# A nanobody against a Terrabacteria thioredoxin family protein

The most distinctive residue of this site is a glycine near the start of a helix, where the absence of a side chain leaves backbone open to a binder. Beside it run the strands of a β-sheet. The target is a thioredoxin family protein from the Terrabacteria group, possibly a single domain of it, and the binder is a nanobody (VHH).

Target sequence: MDVLLLTQNDCGFCTQAKELLARLSGEYGFSVSTLDLNSTGGQALAMCGGVLFPPGIFLDGEPFSYGRPSERKLRREIERRLRSVQGDAHAIP

Starting nanobody: QVQLVESGGGLVQPGRSLRLSCAASGYSVGVGYAAWYRQAPGKQRELVASIVGKDIINYADSVKGRFTISRDNGKNTVYLQMNSLKPEDTAVYYCNVNENGYWGQGTQVTVSS

Folding the sequences together gives this model.
Amino acid sequence: MDVLLLTQNDCGFCTQAKELLARLSGEYGFSVSTLDLNSTGGQALAMCGGVLFPPGIFLDGEPFSYGRPSERKLRREIERRLRSVQGDAHAIP
Amino acid sequence: QVQLVESGGGLVQPGRSLRLSCAASGYSVGVGYAAWYRQAPGKQRELVASIVGKDIINYADSVKGRFTISRDNGKNTVYLQMNSLKPEDTAVYYCNVNENGYWGQGTQVTVSS
């Protein structure tokens, strides 16, 4: 699973999202990349993803949230996606 | 630390093809920003192609229809397929990830008869 964080300087929710994603990355083992919202690519991604204000969170390239981060919603979705990837190692029909 | 290893450059005749590769470590190209730039002697570095997110792709007008940017997330590698090469495509091509950050050392592409 790959997470992208659209972020900018002087953004309190961006700082919260960075810290939250760092903790969750250590717990679940996904990768996190950042991109400056003010860059050309960041603006294109925000427009396509409907990100109205920072930060934007994308999971496997799909828009997930913008603005104030929610640890509960992130954990639920991350666990859902990781279960889908890991799911069949122990399945014996 | 982000590291980028570019390959695939060379000398080719007009009309031929090359495929450039940029293998990344320390940055995920699967969802992040990756791009190819080029710089010909005496000219400014210019964007050739970029990809970000799921598949938001942009090309310079001079390469549309001839060049294709892609990636292989299993190898964390970005590619530039360059078809129908012209002498004006002669340049050093640079891989760039995270628009504000990391550049390869460049690979020379020379298109000459």

Every structure and outcome here comes from computation, and none from experiment. Residues are numbered sequentially along each chain, without an antibody numbering scheme.

The glycine is target Gly41. In the starting model, nanobody CDR3 meets it and the adjacent Ser39 and Thr40. CDR2 covers Ala44, Leu45 and Cys48 further along the helix, while CDR1 lies over the strand residues Asp2, Leu4, Ser33 and Leu35. Each trial makes one swap in the best design so far and is judged against that design.

## The helix start and the sheet around Leu4

Trial 1 swaps Glu99 to Thr in CDR3 and is predicted to be harmful. The glutamate lies against target Ser39 and Thr40, hydrogen bonding to Ser39 and to the backbone of Thr40 and Gly41. A carboxylate suits the start of a helix, where backbone NH groups lack partners. Threonine is shorter and neutral, so it probably cannot take over this role. The variant has no reliable binding pose, and Glu99 stays.

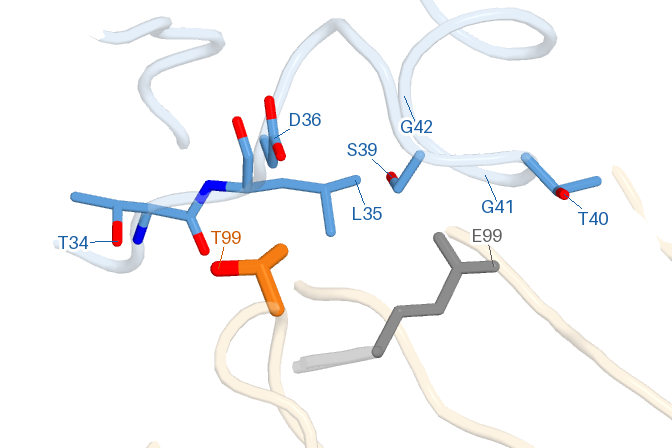
Glu99 to Thr, laid onto the earlier pose near target Ser39, Thr40 and Gly41, with the old side chain gray, the new one orange and target residues blue. Here and below, any dashes link polar atoms that lie close in one sampled model; the text follows the consensus of the predictions, so the two can differ.

In trial 2, Val31 to Leu in CDR1 is also predicted to be harmful. Valine sits against target Leu4 and the flanking Asp2 and Asp60, whereas the leucine variant cannot be placed with confidence. Both side chains are hydrophobic, which suggests that the extra length or different branching is the problem.

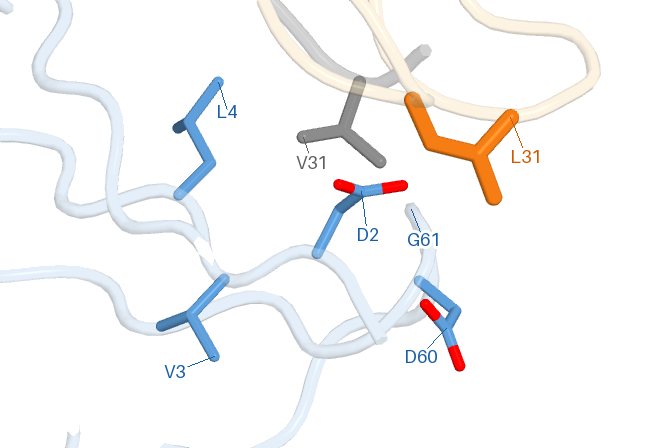
Val31 to Leu beside target Asp2, Leu4 and Asp60.

Val31 to Lys, in trial 3, is predicted to do harm. A positive charge might seem a match for target Asp2 and Asp60, but no dependable pose emerges. A long, flexible lysine is probably a poor substitute for valine's compact contact with Leu4, and valine is kept.

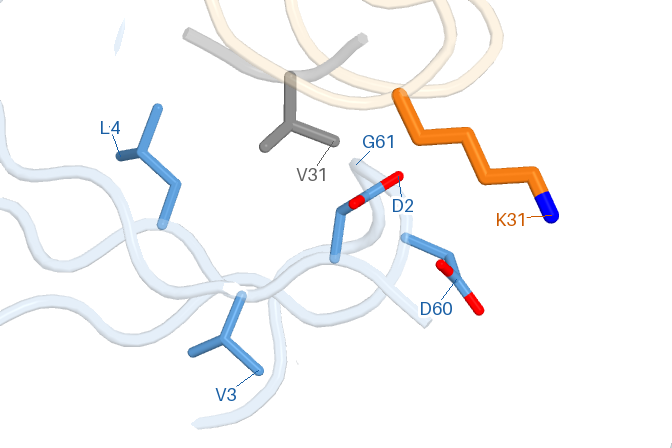
Val31 to Lys beside target Asp2, Leu4 and Asp60.

Trial 4 changes Glu99 to Arg, with a harmful predicted result. Arginine donates hydrogen bonds where glutamate accepts them, and its positive charge is ill suited to the backbone NH groups of target Thr40 and Gly41. That mismatch may be why the pose becomes uncertain. The starting nanobody remains the best design so far.

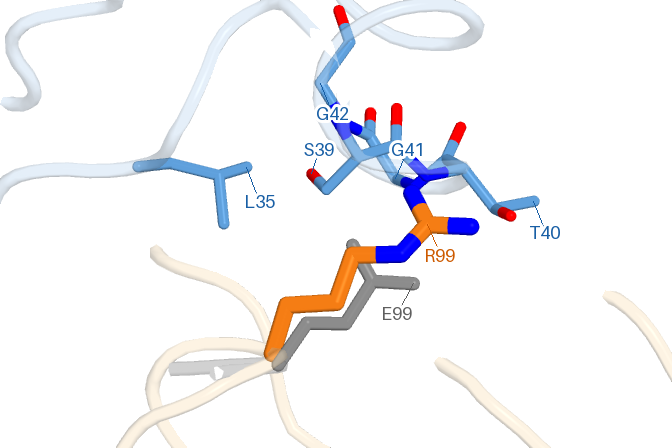
Glu99 to Arg, superposed on the earlier pose near target Ser39, Thr40 and Gly41.

## Asp2, the Ser33 strand and the adjoining turn

For trial 5, Gly30 to Ser in CDR1, the prediction is helpful. Glycine has no steady contact with the target, while serine forms a hydrogen bond to target Asp2. A small hydroxyl is a natural partner for a carboxylate and takes little room, which plausibly explains the gain. Ser30 is carried forward.

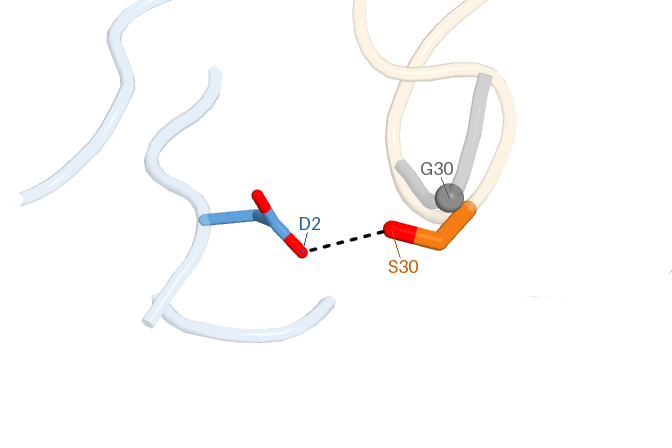
Gly30 to Ser next to target Asp2.

Trial 6 swaps Tyr27 to Asp in CDR1 and is predicted to be very harmful. In the best design so far, the tyrosine rests on target Ser33 and hydrogen bonds to the backbone of Thr34. Aspartate has neither the ring surface nor the reach, and is unlikely to preserve either contact. The variant's placement is uncertain, so tyrosine stays.

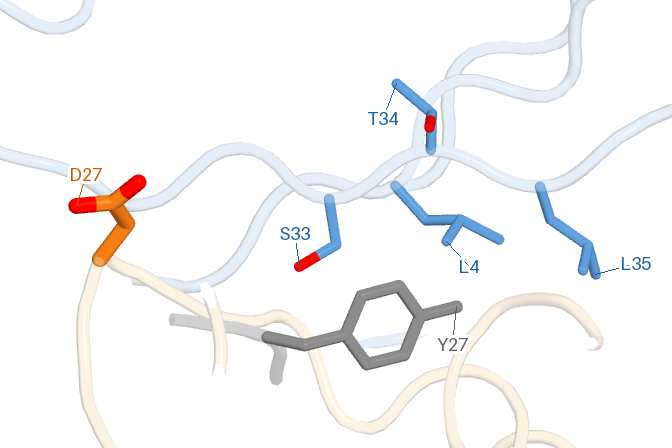
Tyr27 to Asp, laid onto the earlier pose near target Leu4, Ser33 and Thr34.

Glu99 to Leu, in trial 7, is predicted to be strongly harmful, and the swap is dropped. Leucine has roughly the bulk to lie against target Ser39 and Thr40, but its side chain cannot form glutamate's hydrogen bonds. The lack of a reliable pose suggests that filling this space is not enough.

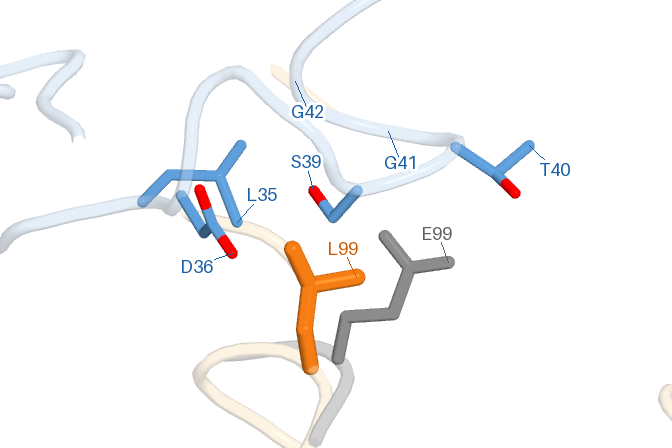
Glu99 to Leu, placed on the earlier pose near target Ser39, Thr40 and Gly41.

In trial 8, the CDR3 swap Asn98 to Ser is predicted to be helpful. Asparagine only grazes target Thr34, Leu35 and Asp36, whereas serine makes a hydrogen bond to the Thr34 backbone. The smaller residue seems to fit the strand better. Elsewhere, the salt bridge from nanobody Lys54 to target Glu62 disappears, yet the design improves overall. The best design so far now carries Ser30 and Ser98.

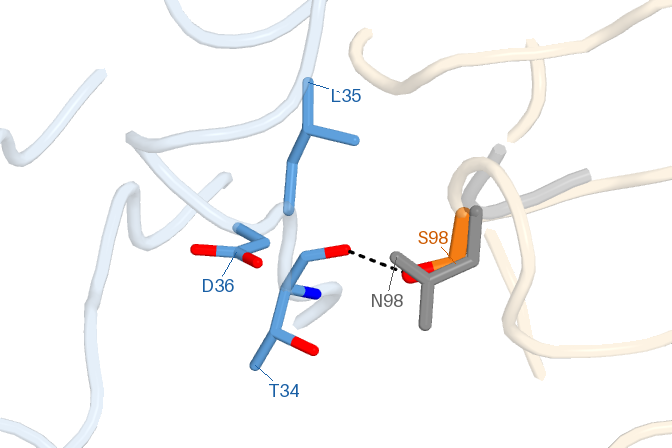
Asn98 to Ser alongside target Thr34, Leu35 and Asp36.

## The helix face and the neighboring strand

Trial 9, Val52 to Lys in CDR2, is predicted to be very harmful. Valine makes a hydrophobic contact with target Leu45 on the side of the helix. Lysine would bring a longer chain and a charge to this nonpolar surface, a likely reason that no trustworthy pose is found. The swap is discarded.

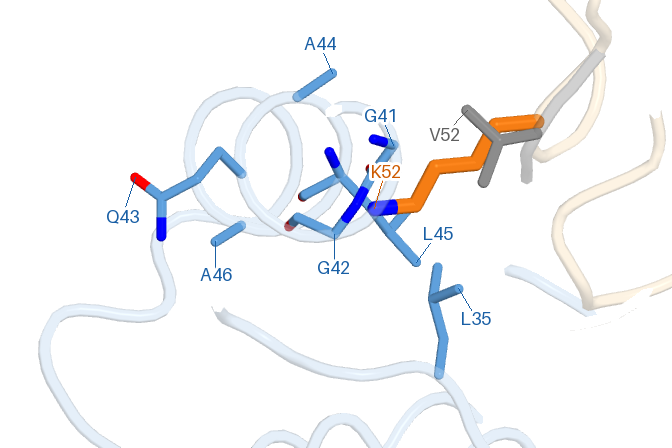
Val52 to Lys, overlaid on the earlier pose near target Gly41, Ala44 and Leu45.

With Tyr27 to Trp, trial 10 is predicted to do substantial harm. Tryptophan is still aromatic, but it is bulkier and lacks the hydroxyl, and the variant has no dependable pose. Together with the aspartate result, this suggests that the contacts with target Ser33 and the Thr34 backbone rely on tyrosine's particular shape and polar tip.

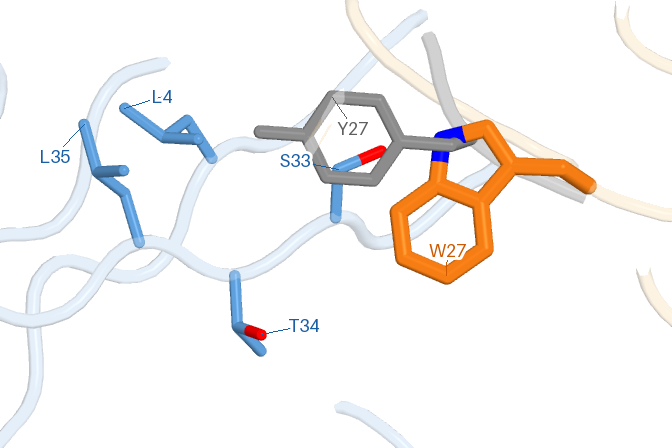
Tyr27 to Trp, laid onto the earlier pose near target Leu4, Ser33 and Thr34.

Trial 11 takes Ser98 to Pro and is predicted to be severely harmful. Proline has no hydroxyl or backbone NH with which to replace serine's hydrogen bond to target Thr34. Its ring also restricts the backbone right beside nanobody Glu99. Either effect could account for the uncertain pose, and Ser98 is retained.

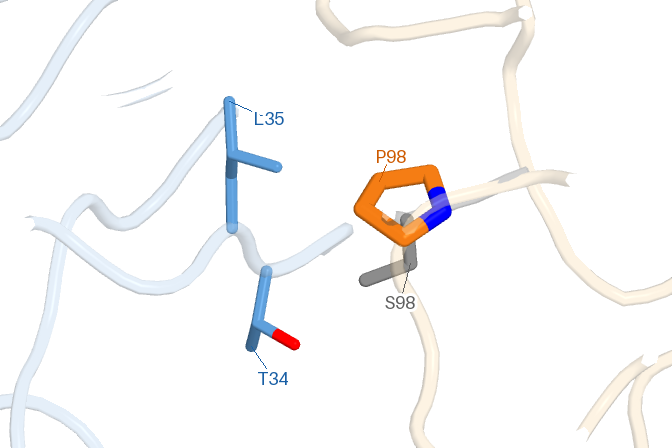
Ser98 to Pro, superposed on the earlier pose near target Thr34 and Leu35.

Glu99 to Asp, in trial 12, is predicted to be very harmful. The negative charge is preserved and the side chain is just one carbon shorter, yet the complex can no longer be modelled confidently. The carboxylate apparently needs glutamate's full length to reach target Ser39 and the backbone of Thr40 and Gly41.

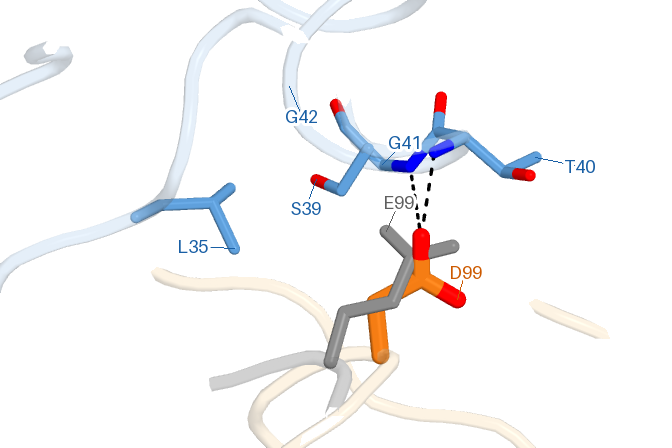
Glu99 to Asp near target Ser39, Thr40 and Gly41.

In trial 13, Val52 to Thr is predicted to be highly harmful. Threonine has nearly the shape of valine, with a hydroxyl in place of a methyl group, but it yields no reliable pose. Since lysine also fares badly, the contact with target Leu45 probably calls for a nonpolar side chain. Val52 stays.

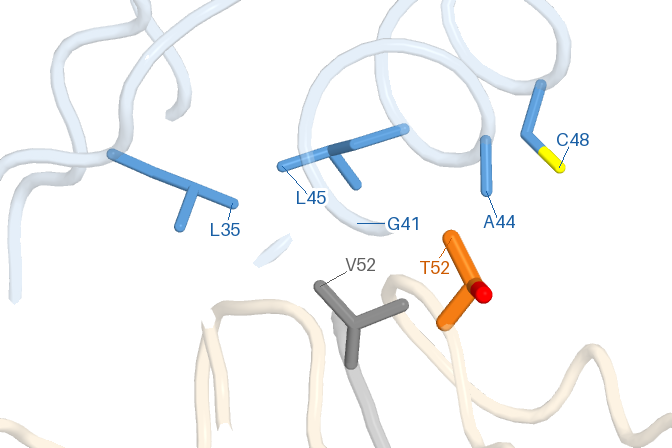
Val52 to Thr beside target Gly41, Ala44 and Leu45.

## Across the site, from Leu4 to the helix and Thr34

Trial 14 swaps Val31 to Tyr, and the predicted effect is very harmful. The ring is far larger than the valine that nestles among target Asp2, Leu4 and Asp60, and the variant's position is unresolved. Crowding is a reasonable explanation, as it is for leucine and lysine.

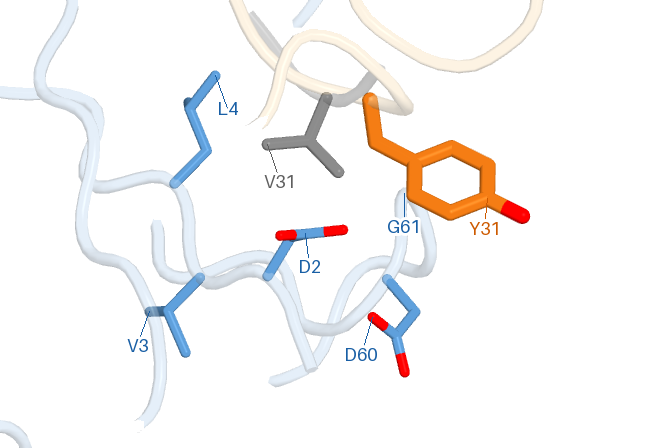
Val31 to Tyr beside target Asp2, Leu4 and Asp60.

Glu99 to Phe, in trial 15, is predicted to be strongly harmful. A phenyl ring cannot replace the hydrogen bonds to target Ser39, Thr40 and Gly41, and it might shield those polar groups from water without satisfying them. No credible pose results, and glutamate remains.

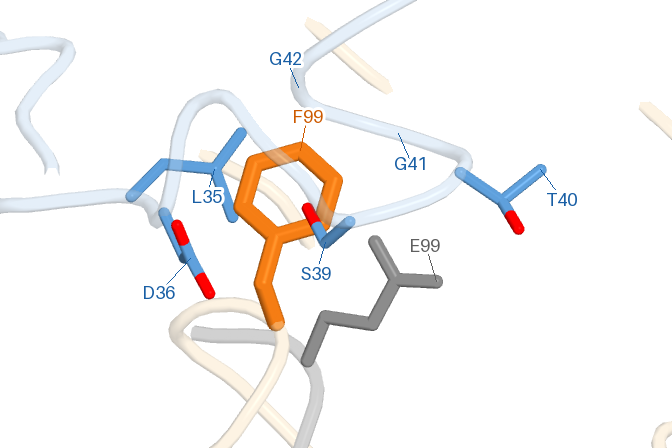
Glu99 to Phe, placed on the earlier pose near target Ser39, Thr40 and Gly41.

For trial 16, Ile56 to Pro in CDR2, the prediction is very harmful. Isoleucine spans a hydrophobic patch formed by target Ala44, Leu45 and Cys48, while the proline variant has no settled pose. Proline may cover too little of the patch or distort CDR2, and this trial cannot separate the two. Isoleucine is kept.

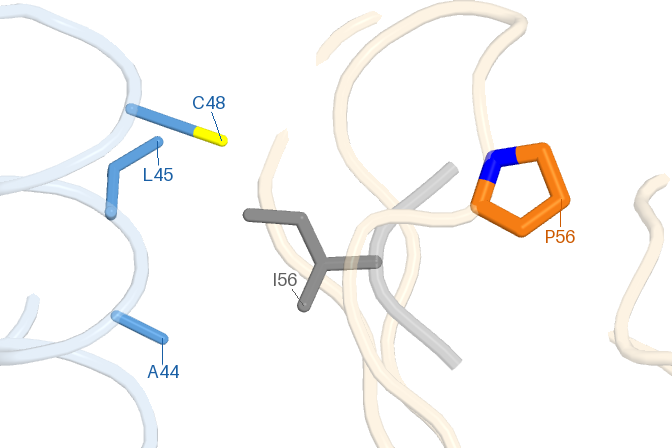
Ile56 to Pro beside target Ala44, Leu45 and Cys48.

Trial 17 changes Glu99 to Asn and is predicted to do serious harm. An amide can form hydrogen bonds, but asparagine is as short as aspartate and lacks the charge. Its uncertain pose fits the idea that target Ser39, Thr40 and Gly41 need a strong acceptor on a long enough arm.

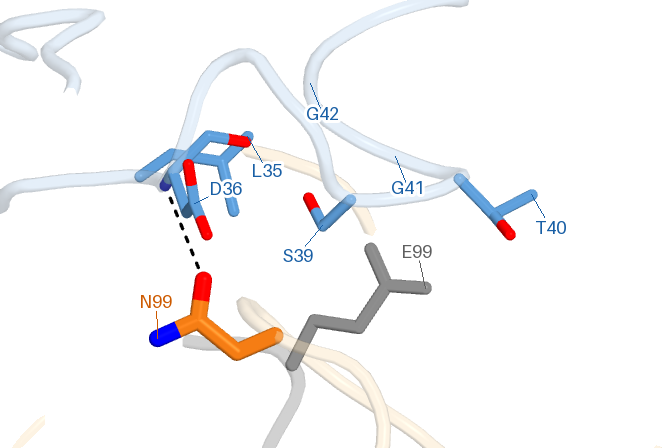
Glu99 to Asn near target Ser39, Thr40 and Gly41.

In trial 18, Val31 to Ser is predicted to be very harmful. Serine should not crowd target Asp2 or Asp60, but it offers little nonpolar surface to Leu4, and the model cannot place the variant reliably. With larger residues also disfavored, this position seems to need both valine's size and its hydrophobicity. The best design so far is unchanged.

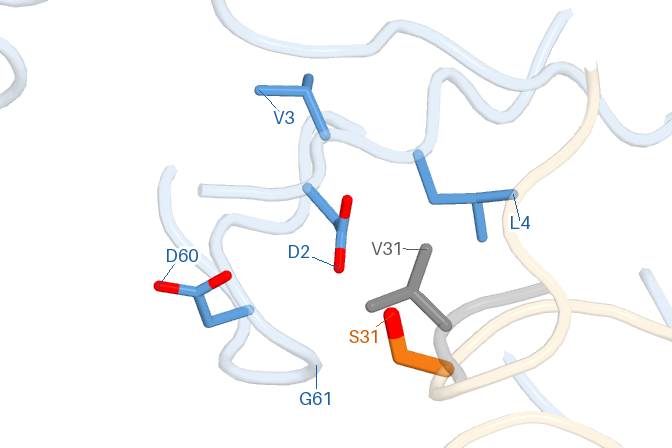
Val31 to Ser, laid onto the earlier pose near target Asp2, Leu4 and Asp60.

Trial 19 swaps Gly101 to Lys in CDR3 and is predicted to be helpful. Glycine makes no consistent target contact, and lysine only brushes target Thr34. So light a contact does not explain the gain. The swap is kept.

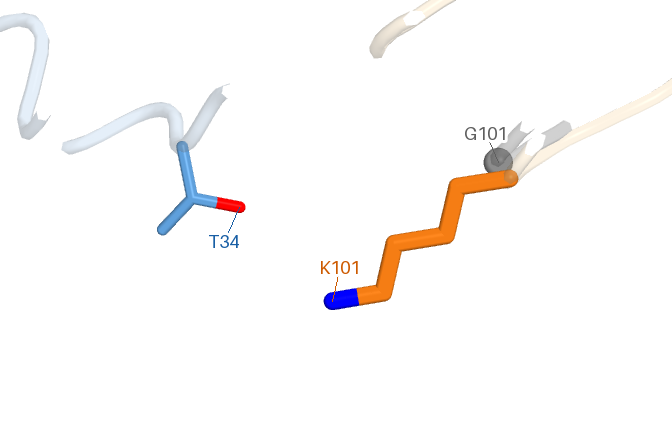
Gly101 to Lys near target Thr34.

## The whole interface

The best design overall combines Gly30 to Ser, Asn98 to Ser and Gly101 to Lys. It is predicted to be far better than the starting nanobody, and its interface is modelled with confidence.

Final nanobody: QVQLVESGGGLVQPGRSLRLSCAASGYSVSVGYAAWYRQAPGKQRELVASIVGKDIINYADSVKGRFTISRDNGKNTVYLQMNSLKPEDTAVYYCNVSENKYWGQGTQVTVSS

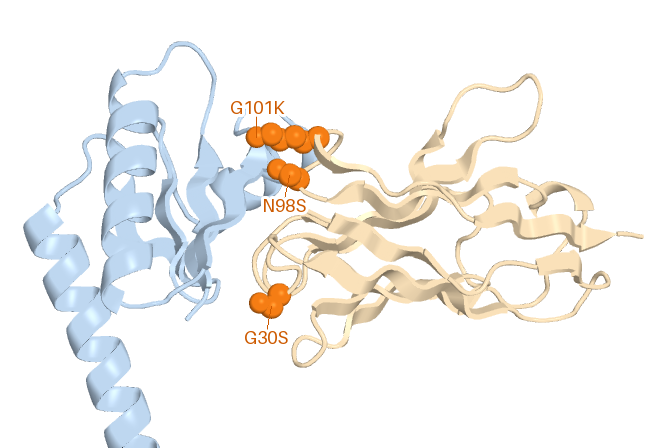
The final complex, with the target pale blue, the nanobody pale orange and the side chains that differ from the start shown as orange spheres.

## What the target wants from a binder

At the helix start, the predictions favor glutamate at nanobody position 99, with the length and charge to engage target Ser39, Thr40 and Gly41. Along the helix, they favor nonpolar Val52 and Ile56 against the patch around target Leu45. On the sheet, they favor compact, hydrophobic Val31 over target Leu4, and Tyr27 against target Ser33 and the Thr34 backbone. Nanobody Ser28, Tyr33 and Lys54 also contact the target in the final model, but no trial tests them.

The predicted gains come at positions that start with little or no contact. Serines at nanobody positions 30 and 98 supply hydrogen bonds to target Asp2 and the Thr34 backbone, and lysine is favored at 101 for reasons that remain unclear.

The predictions argue against shorter, nonpolar or positive residues at 99, larger or polar ones at 31, polar or charged ones at 52, aspartate or tryptophan at 27, and proline at 56 or 98. Even conservative swaps at the established contacts are disfavored, so the modelled route to a better binder is to preserve those side chains and add small polar contacts beside them.